Substitutions in a minibinder against a DUF4440 protein

The target was a DUF4440 domain-containing protein from Paracoccaceae, possibly a single domain of it.

Target sequence: MTEYQKWLDTISASYKDGDYDTYVECFELPFTVITNTANILVTEKDELRAGFDALCHMLRGEGITDSIRIASNVRNLGPNLMIGRYDTHLLRGANRVFDPLLSATTLRRSPDGQWRACSFTLDLGNAQWPFYTLMLPQTSATIVAA

Starting binder sequence: MEEEKREAIRNLARQASFPRVYFASYAKNMKASSRAKYNRKKAQADAMFDEHVREVAEEFGLTEDEVRAAVREMQ

Here is the predicted structure of the unmutated complex.
Amino acid sequence: MTEYQKWLDTISASYKDGDYDTYVECFELPFTVITNTANILVTEKDELRAGFDALCHMLRGEGITDSIRIASNVRNLGPNLMIGRYDTHLLRGANRVFDPLLSATTLRRSPDGQWRACSFTLDLGNAQWPFYTLMLPQTSATIVAA
Amino acid sequence: MEEEKREAIRNLARQASFPRVYFASYAKNMKASSRAKYNRKKAQADAMFDEHVREVAEEFGLTEDEVRAAVREMQ
């Protein structure tokens, strides 16, 4: 649990600070994004950079000063593998601005001892990742296919 | 509903803005061997946006041009 929350805190700080060098080390490549419609394989650091740049830009454009990720239901599956769920809370100063986004991530411990995400699961359509993952839980009702 | 329409247009504006930055960053940094992947991802994103414009237009009784204009006004 402590290592899982530490990983989440590292991700949250990286977006807040625009720190791609820290962010990129939090992932294993390739890694899989699982949405409610597809599996998406991310194979390149340049894909991570593009997603990071776009998300940081969007957070700044929305006036979001902090994103806070709080773990729940964390399980160690073995000494080098853990899975958990977490809620992402977006803040504009002291105010929460959207309903929390529920996600799940599997972390694997690399040979260097660092925990890295190898999969990421969220309740969005595959065409919306990486574009909406943290920003628009309430507006998906308008976008959801009929 | 006027609020539901406004929210739908706002979502389209975000859909237009996010991939613009994503693909600009990816194109700037990618290897030549990644061009095919870039083209596929961009074509998918463009097609998805066009489909979402059409869906909003149909839902709210607008033309696609009206929806696109409203999106531009929010950007």

The structures and effects described here all came from computer models, and none was checked by experiment.

The first candidate carried E7M + R20M in the binder's first helix. E7 had no steady contact with the target, and R20 only grazed target H57. Predicted binding was essentially unchanged. The binder shifted, bringing M7 against target Q138 and binder F23 and K41 against target F131, while M20 found no partner. These contacts apparently added little, and the starting sequence remained the working design.

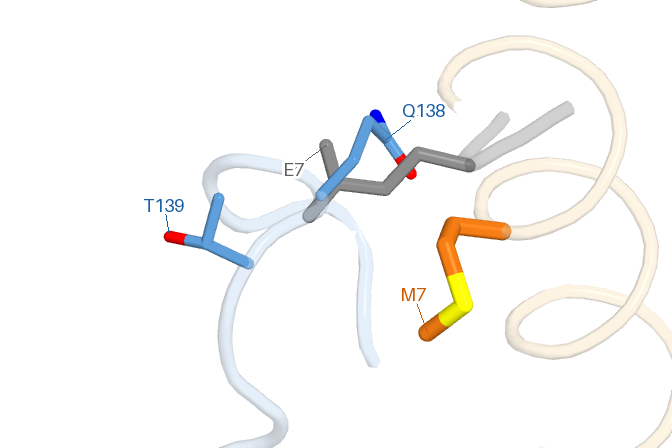
E7M near target Q138 and T139, with the old side chain in gray, the new one in orange and target residues in blue. Here and below, any dashes link polar atoms that lie close in one sampled model; only those that persist from model to model count as bonds in the text.

K41E + F60K altered the second helix, where K41 formed a salt bridge with target E47 and F60 made no lasting contact. The candidate was predicted to bind about as tightly as before and was not kept. E41 placed a negative charge beside target E47, and K60 stayed clear. The binder again shifted, perhaps accommodating the repulsion.

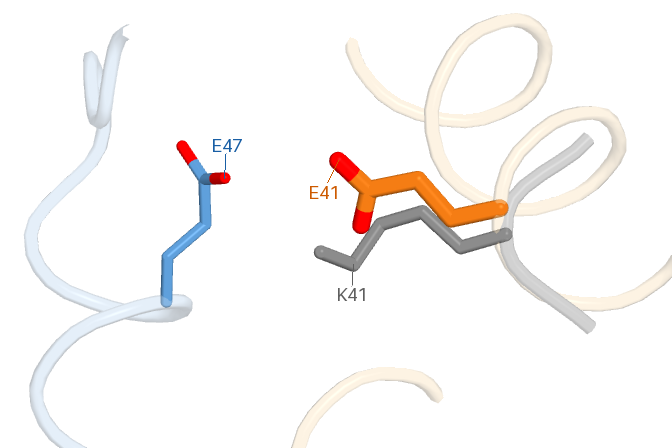
K41E beside target E47.

Q15M + M30K replaced a first-helix glutamine resting on target Y132 and a loop methionine that brushed target D46. This candidate was predicted to bind far more weakly and was discarded. The model could not place it reliably, so no contacts were available to explain the loss.

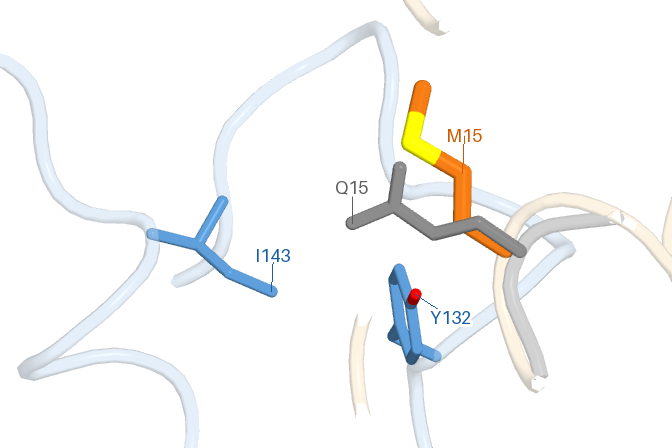
Q15M laid onto the earlier design's pose, with target Y132 and I143.

In E4S + A8G + Y22F, the first two positions had no regular target partner, whereas Y22 lay against target A50, G51 and P130. Much weaker binding was predicted, and the working design stood. Again the binder's placement was uncertain. Glycine may have loosened the first helix, or the tyrosine hydroxyl may have mattered.

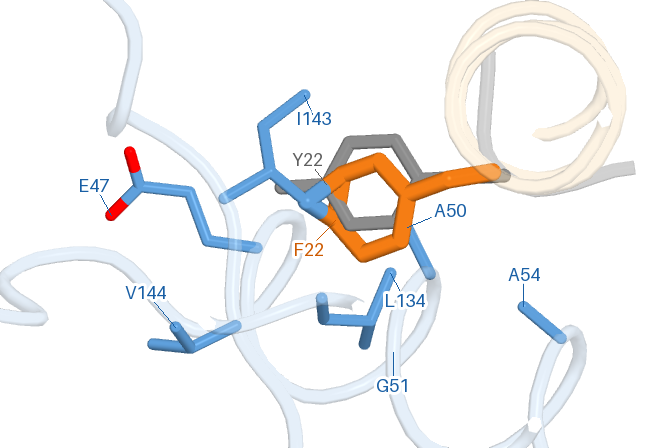
Y22F among target residues including E47, A50, G51 and A54.

Q15M + P19M revisited the glutamine on target Y132 and replaced a first-helix proline that had no steady target contact. The candidate was predicted to bind more tightly and became the working design. The binder moved, yet M15 only skimmed target T133 and M19 had no consistent partner. Proline cannot donate a backbone hydrogen bond, so its removal may have regularized the helix, although neither substitution was tried alone.

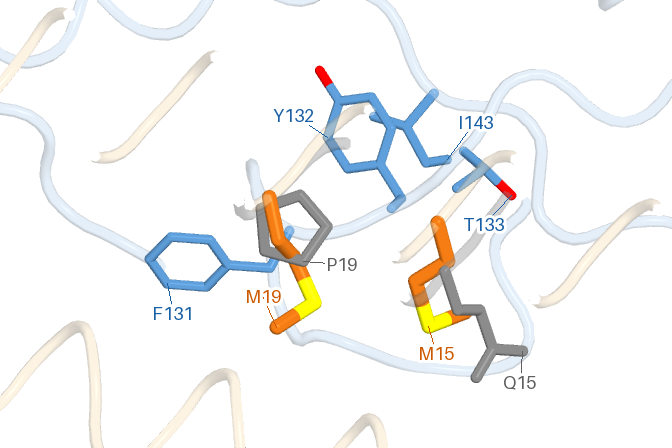
Q15M + P19M near target F131, Y132 and T133.

Next came E7R + S25G. In the new working design, E7 touched target Q138, while S25 sat against target A50 and D53 and hydrogen-bonded to D53. The prediction was for far weaker binding, and the pair was dropped. R7 still reached Q138, but G25 lost the serine's contacts, and binder V21 parted from target D53. The missing hydroxyl and glycine's flexibility were both plausible causes.

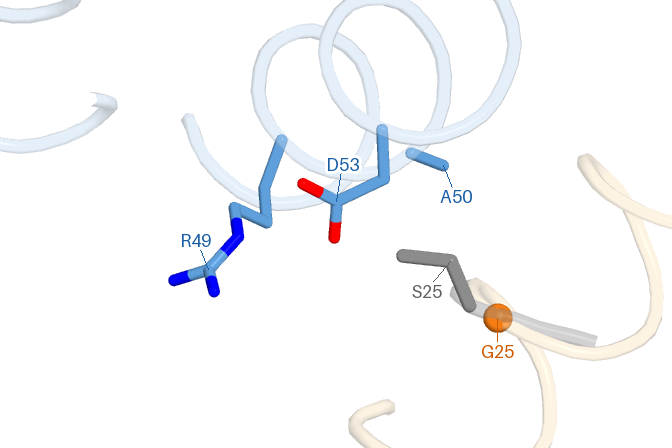
S25G opposite target R49, A50 and D53.

N11A + M15W + K31D changed three lightly engaged residues. N11 skirted target T133, M135, L136 and Q138, M15 grazed T133, and K31 in the loop brushed D46. Predicted affinity hardly moved, so none was retained. In a shifted pose, W15 lay on target Y132 and binder K37 gained a salt bridge to target E44. A11 lost touch with the target, and D31 still brushed D46. Gains and losses may have cancelled.

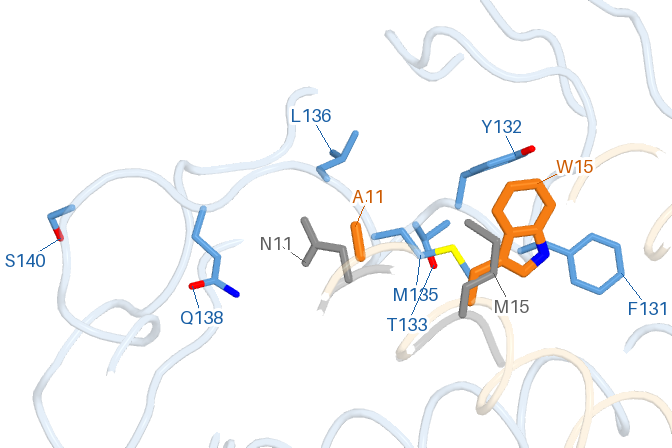
M15W + N11A beside the target loop containing Y132, T133, M135 and L136.

F18L + S25Y + K41F altered three direct contacts: F18 with target A54, L55 and M58, S25 with A50 and D53, and the K41 salt bridge with E47. The candidate was predicted to bind much more weakly and was set aside. No dependable binding geometry emerged. Tyrosine may have been too bulky for the serine's place, but the three effects could not be separated.

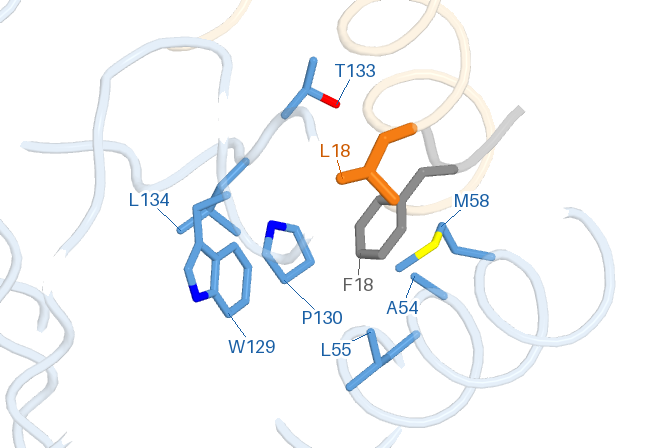
F18L near target A54, L55, M58 and P130.

N29D + M48I involved an asparagine at the end of the first helix, loosely touching target D46 and R49, and a second-helix methionine lying on target Q128 and F131. The model predicted weaker binding, and the working design was unchanged. I48 lost the methionine's contacts, probably because its branched side chain was shorter. D29 put a negative charge near target D46, and a new salt bridge from binder K37 to target E44 did not compensate.

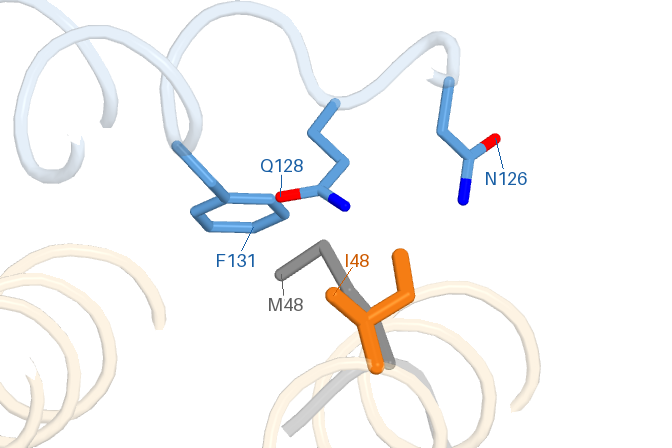
M48I with target N126, Q128 and F131.

V21I + S25A changed neighboring turns of the first helix. V21 rested on target D53, A54 and H57, beside the hydrogen bond from S25 to D53. Binding was predicted to be far weaker, and neither substitution was kept. I21 retained A54 and H57, and A25 retained target A50, but both lost D53. Since alanine suits helices, the loss suggested that contact with D53 mattered beyond any effect on helix stability.

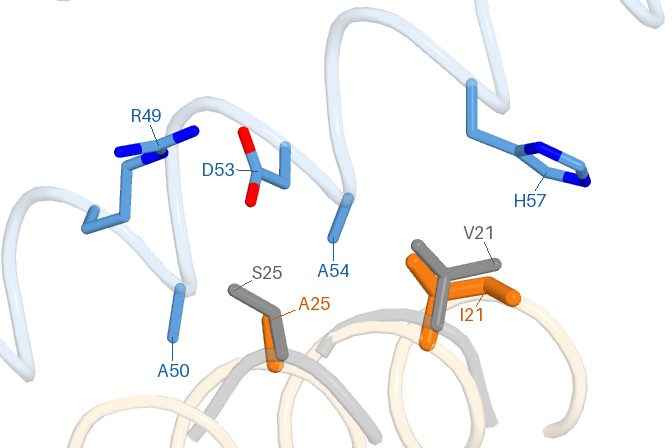
V21I + S25A facing target A50, D53, A54 and H57.

Y22F + S25R + M48E replaced the tyrosine on target A50, G51, P130 and F131, the serine bonded to D53, and the methionine on Q128 and F131. This combination was also predicted to bind much more weakly and was rejected. F22 kept the tyrosine's partners and R25 formed a salt bridge with target D53, but binder V21 lost D53 and E48 touched only target A127. A long cation apparently could not stand in for the compact serine, though the charge at position 48 may have shared responsibility.

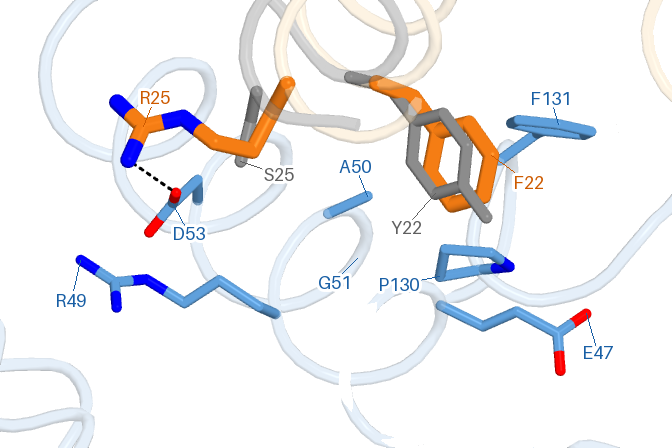
Y22F + S25R with target A50, G51, D53, P130 and F131.

In F18H + Y22W + A45R, F18 had contacted target A54, L55 and M58, Y22 the patch from A50 and G51 to P130 and F131, and second-helix A45 target F131. There was no clear change in predicted binding, and the working design stayed. The binder repositioned, with H18 on target A54, W22 on E47, A50 and A54, and R45 free. Binder K37 exchanged its salt bridge with target E47 for one with E44, and binder M48 left target Q128. The contacts did not explain why so much rearrangement was tolerated.

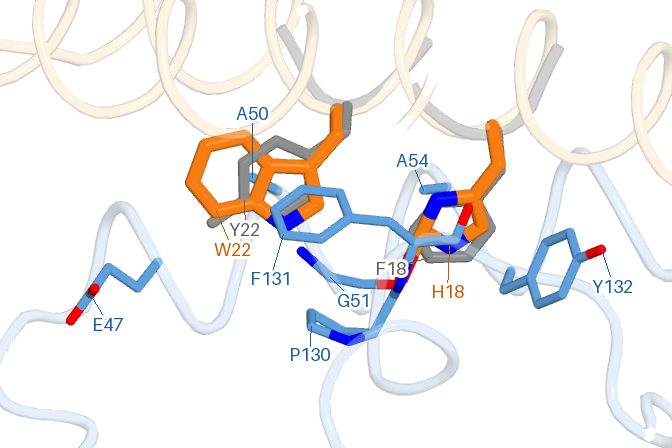
F18H + Y22W near target E47, A50, A54 and P130.

M30K + M48L + R68L combined the loop position near target D46, the methionine on target Q128 and F131, and a third-helix arginine without a target partner. The candidate was predicted to bind more weakly and was not carried forward. K30 still only brushed D46, L68 made no steady contact, and L48 merely grazed target N126 and Q128. As with isoleucine and glutamate, the F131 contact disappeared, suggesting that methionine's flexible, nonpolar reach was useful.

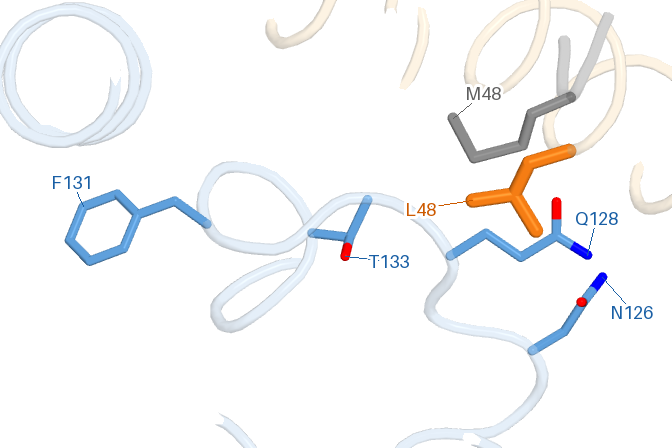
M48L with target N126, Q128 and F131.

M15Y + F18M + N29Q varied the light contacts of M15 with target T133 and N29 with D46 and R49, along with F18 on A54, L55 and M58. Predicted binding stayed about level, and the candidate was passed over. After a shift, Y15 lacked a partner, M18 preserved the phenylalanine's contacts, and Q29 pressed more closely on D46 and R49. Binder R14 also reached target F98, and binder K37 paired with target E44. Position 18 evidently did not require an aromatic ring.

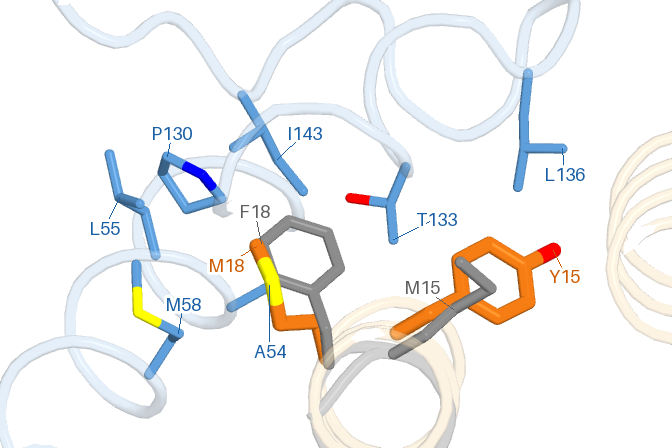
F18M + M15Y near target A54, L55, M58 and T133.

S17D + N29R + A32S replaced a first-helix serine grazing target H57, the asparagine near target D46 and R49, and a second-helix alanine with no steady contact. Tighter binding was predicted, and this became the working design. D17 hydrogen-bonded to H57, while S32 remained unengaged. R29 lay against the like-charged R49 but formed a salt bridge with target D53, which neither aspartate nor glutamine had made from this position. Either new polar interaction could have contributed.

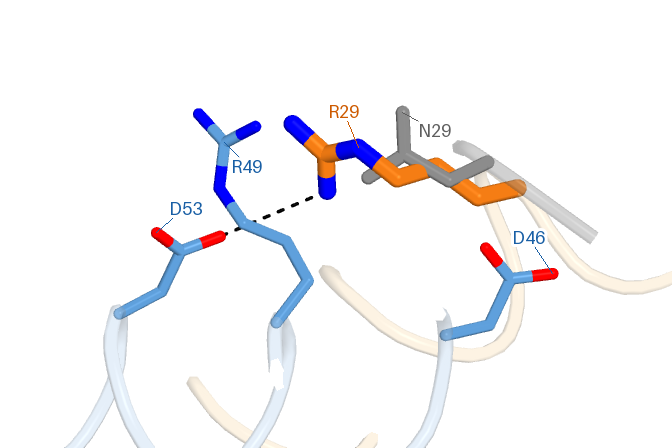
N29R with target D46, R49 and D53.

F18Q + S32A + S34K restored the noncontacting alanine and changed two interface residues. F18 now touched target A54, L55, P130, F131 and T133, and second-helix S34 hydrogen-bonded to target E44. The candidate was predicted to bind more tightly and was adopted. Q18 lay against target A54, M58 and F131 and hydrogen-bonded to the backbone of Y132, while K34 formed a salt bridge with E44. Binder N11 gained contact with target T133 and a hydrogen bond to the L134 backbone, and binder R14 reached target F98. These gains presumably outweighed the loss of the D17 bond to target H57 and of the contacts from binder F23 and A45 to target F131.

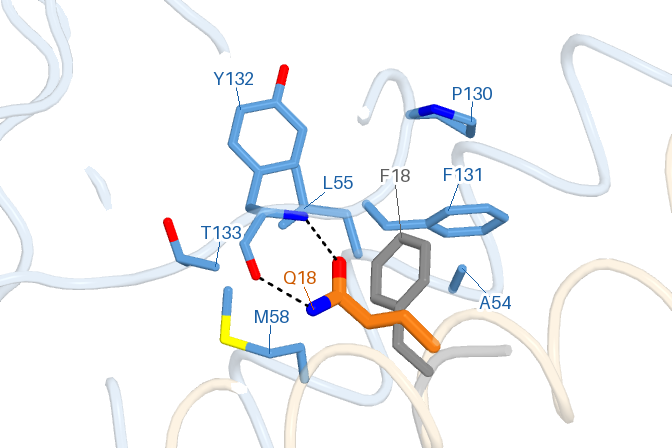
F18Q with target A54, M58, F131 and Y132.

This last candidate was the best overall and was predicted to bind far more tightly than the start. It carried Q15M + S17D + F18Q + P19M + N29R + S34K.

Final binder sequence: MEEEKREAIRNLARMADQMRVYFASYAKRMKASKRAKYNRKKAQADAMFDEHVREVAEEFGLTEDEVRAAVREMQ

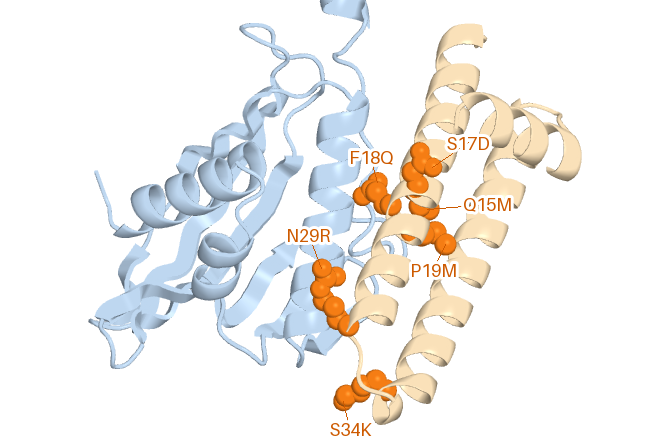
The final complex, with the target in pale blue, the binder in pale orange and side chains differing from the start as orange spheres.

For this target, the predictions favored a first helix with a compact nonpolar residue at binder position 21, an aromatic at 22 and serine at 25, covering target A50 to H57. Position 18 tolerated varied side chains, and the best design used glutamine there and asparagine at 11 to bond to the backbone of the target loop around Y132 and L134. Methionines at binder positions 19 and 48 covered target F131.

Around this center, the models favored positive binder residues facing target acids: R14 with E62, R29 with D53, and K34 and K37 with E44 and E47. Binder Y26 added a hydrogen bond to E44, while the K41 salt bridge appeared dispensable. The changes to avoid were replacing binder S25 or M48, since every such candidate was predicted to bind more weakly, and probably placing glycine or proline in the first helix. Because substitutions always came in groups, each of these preferences remained an inference.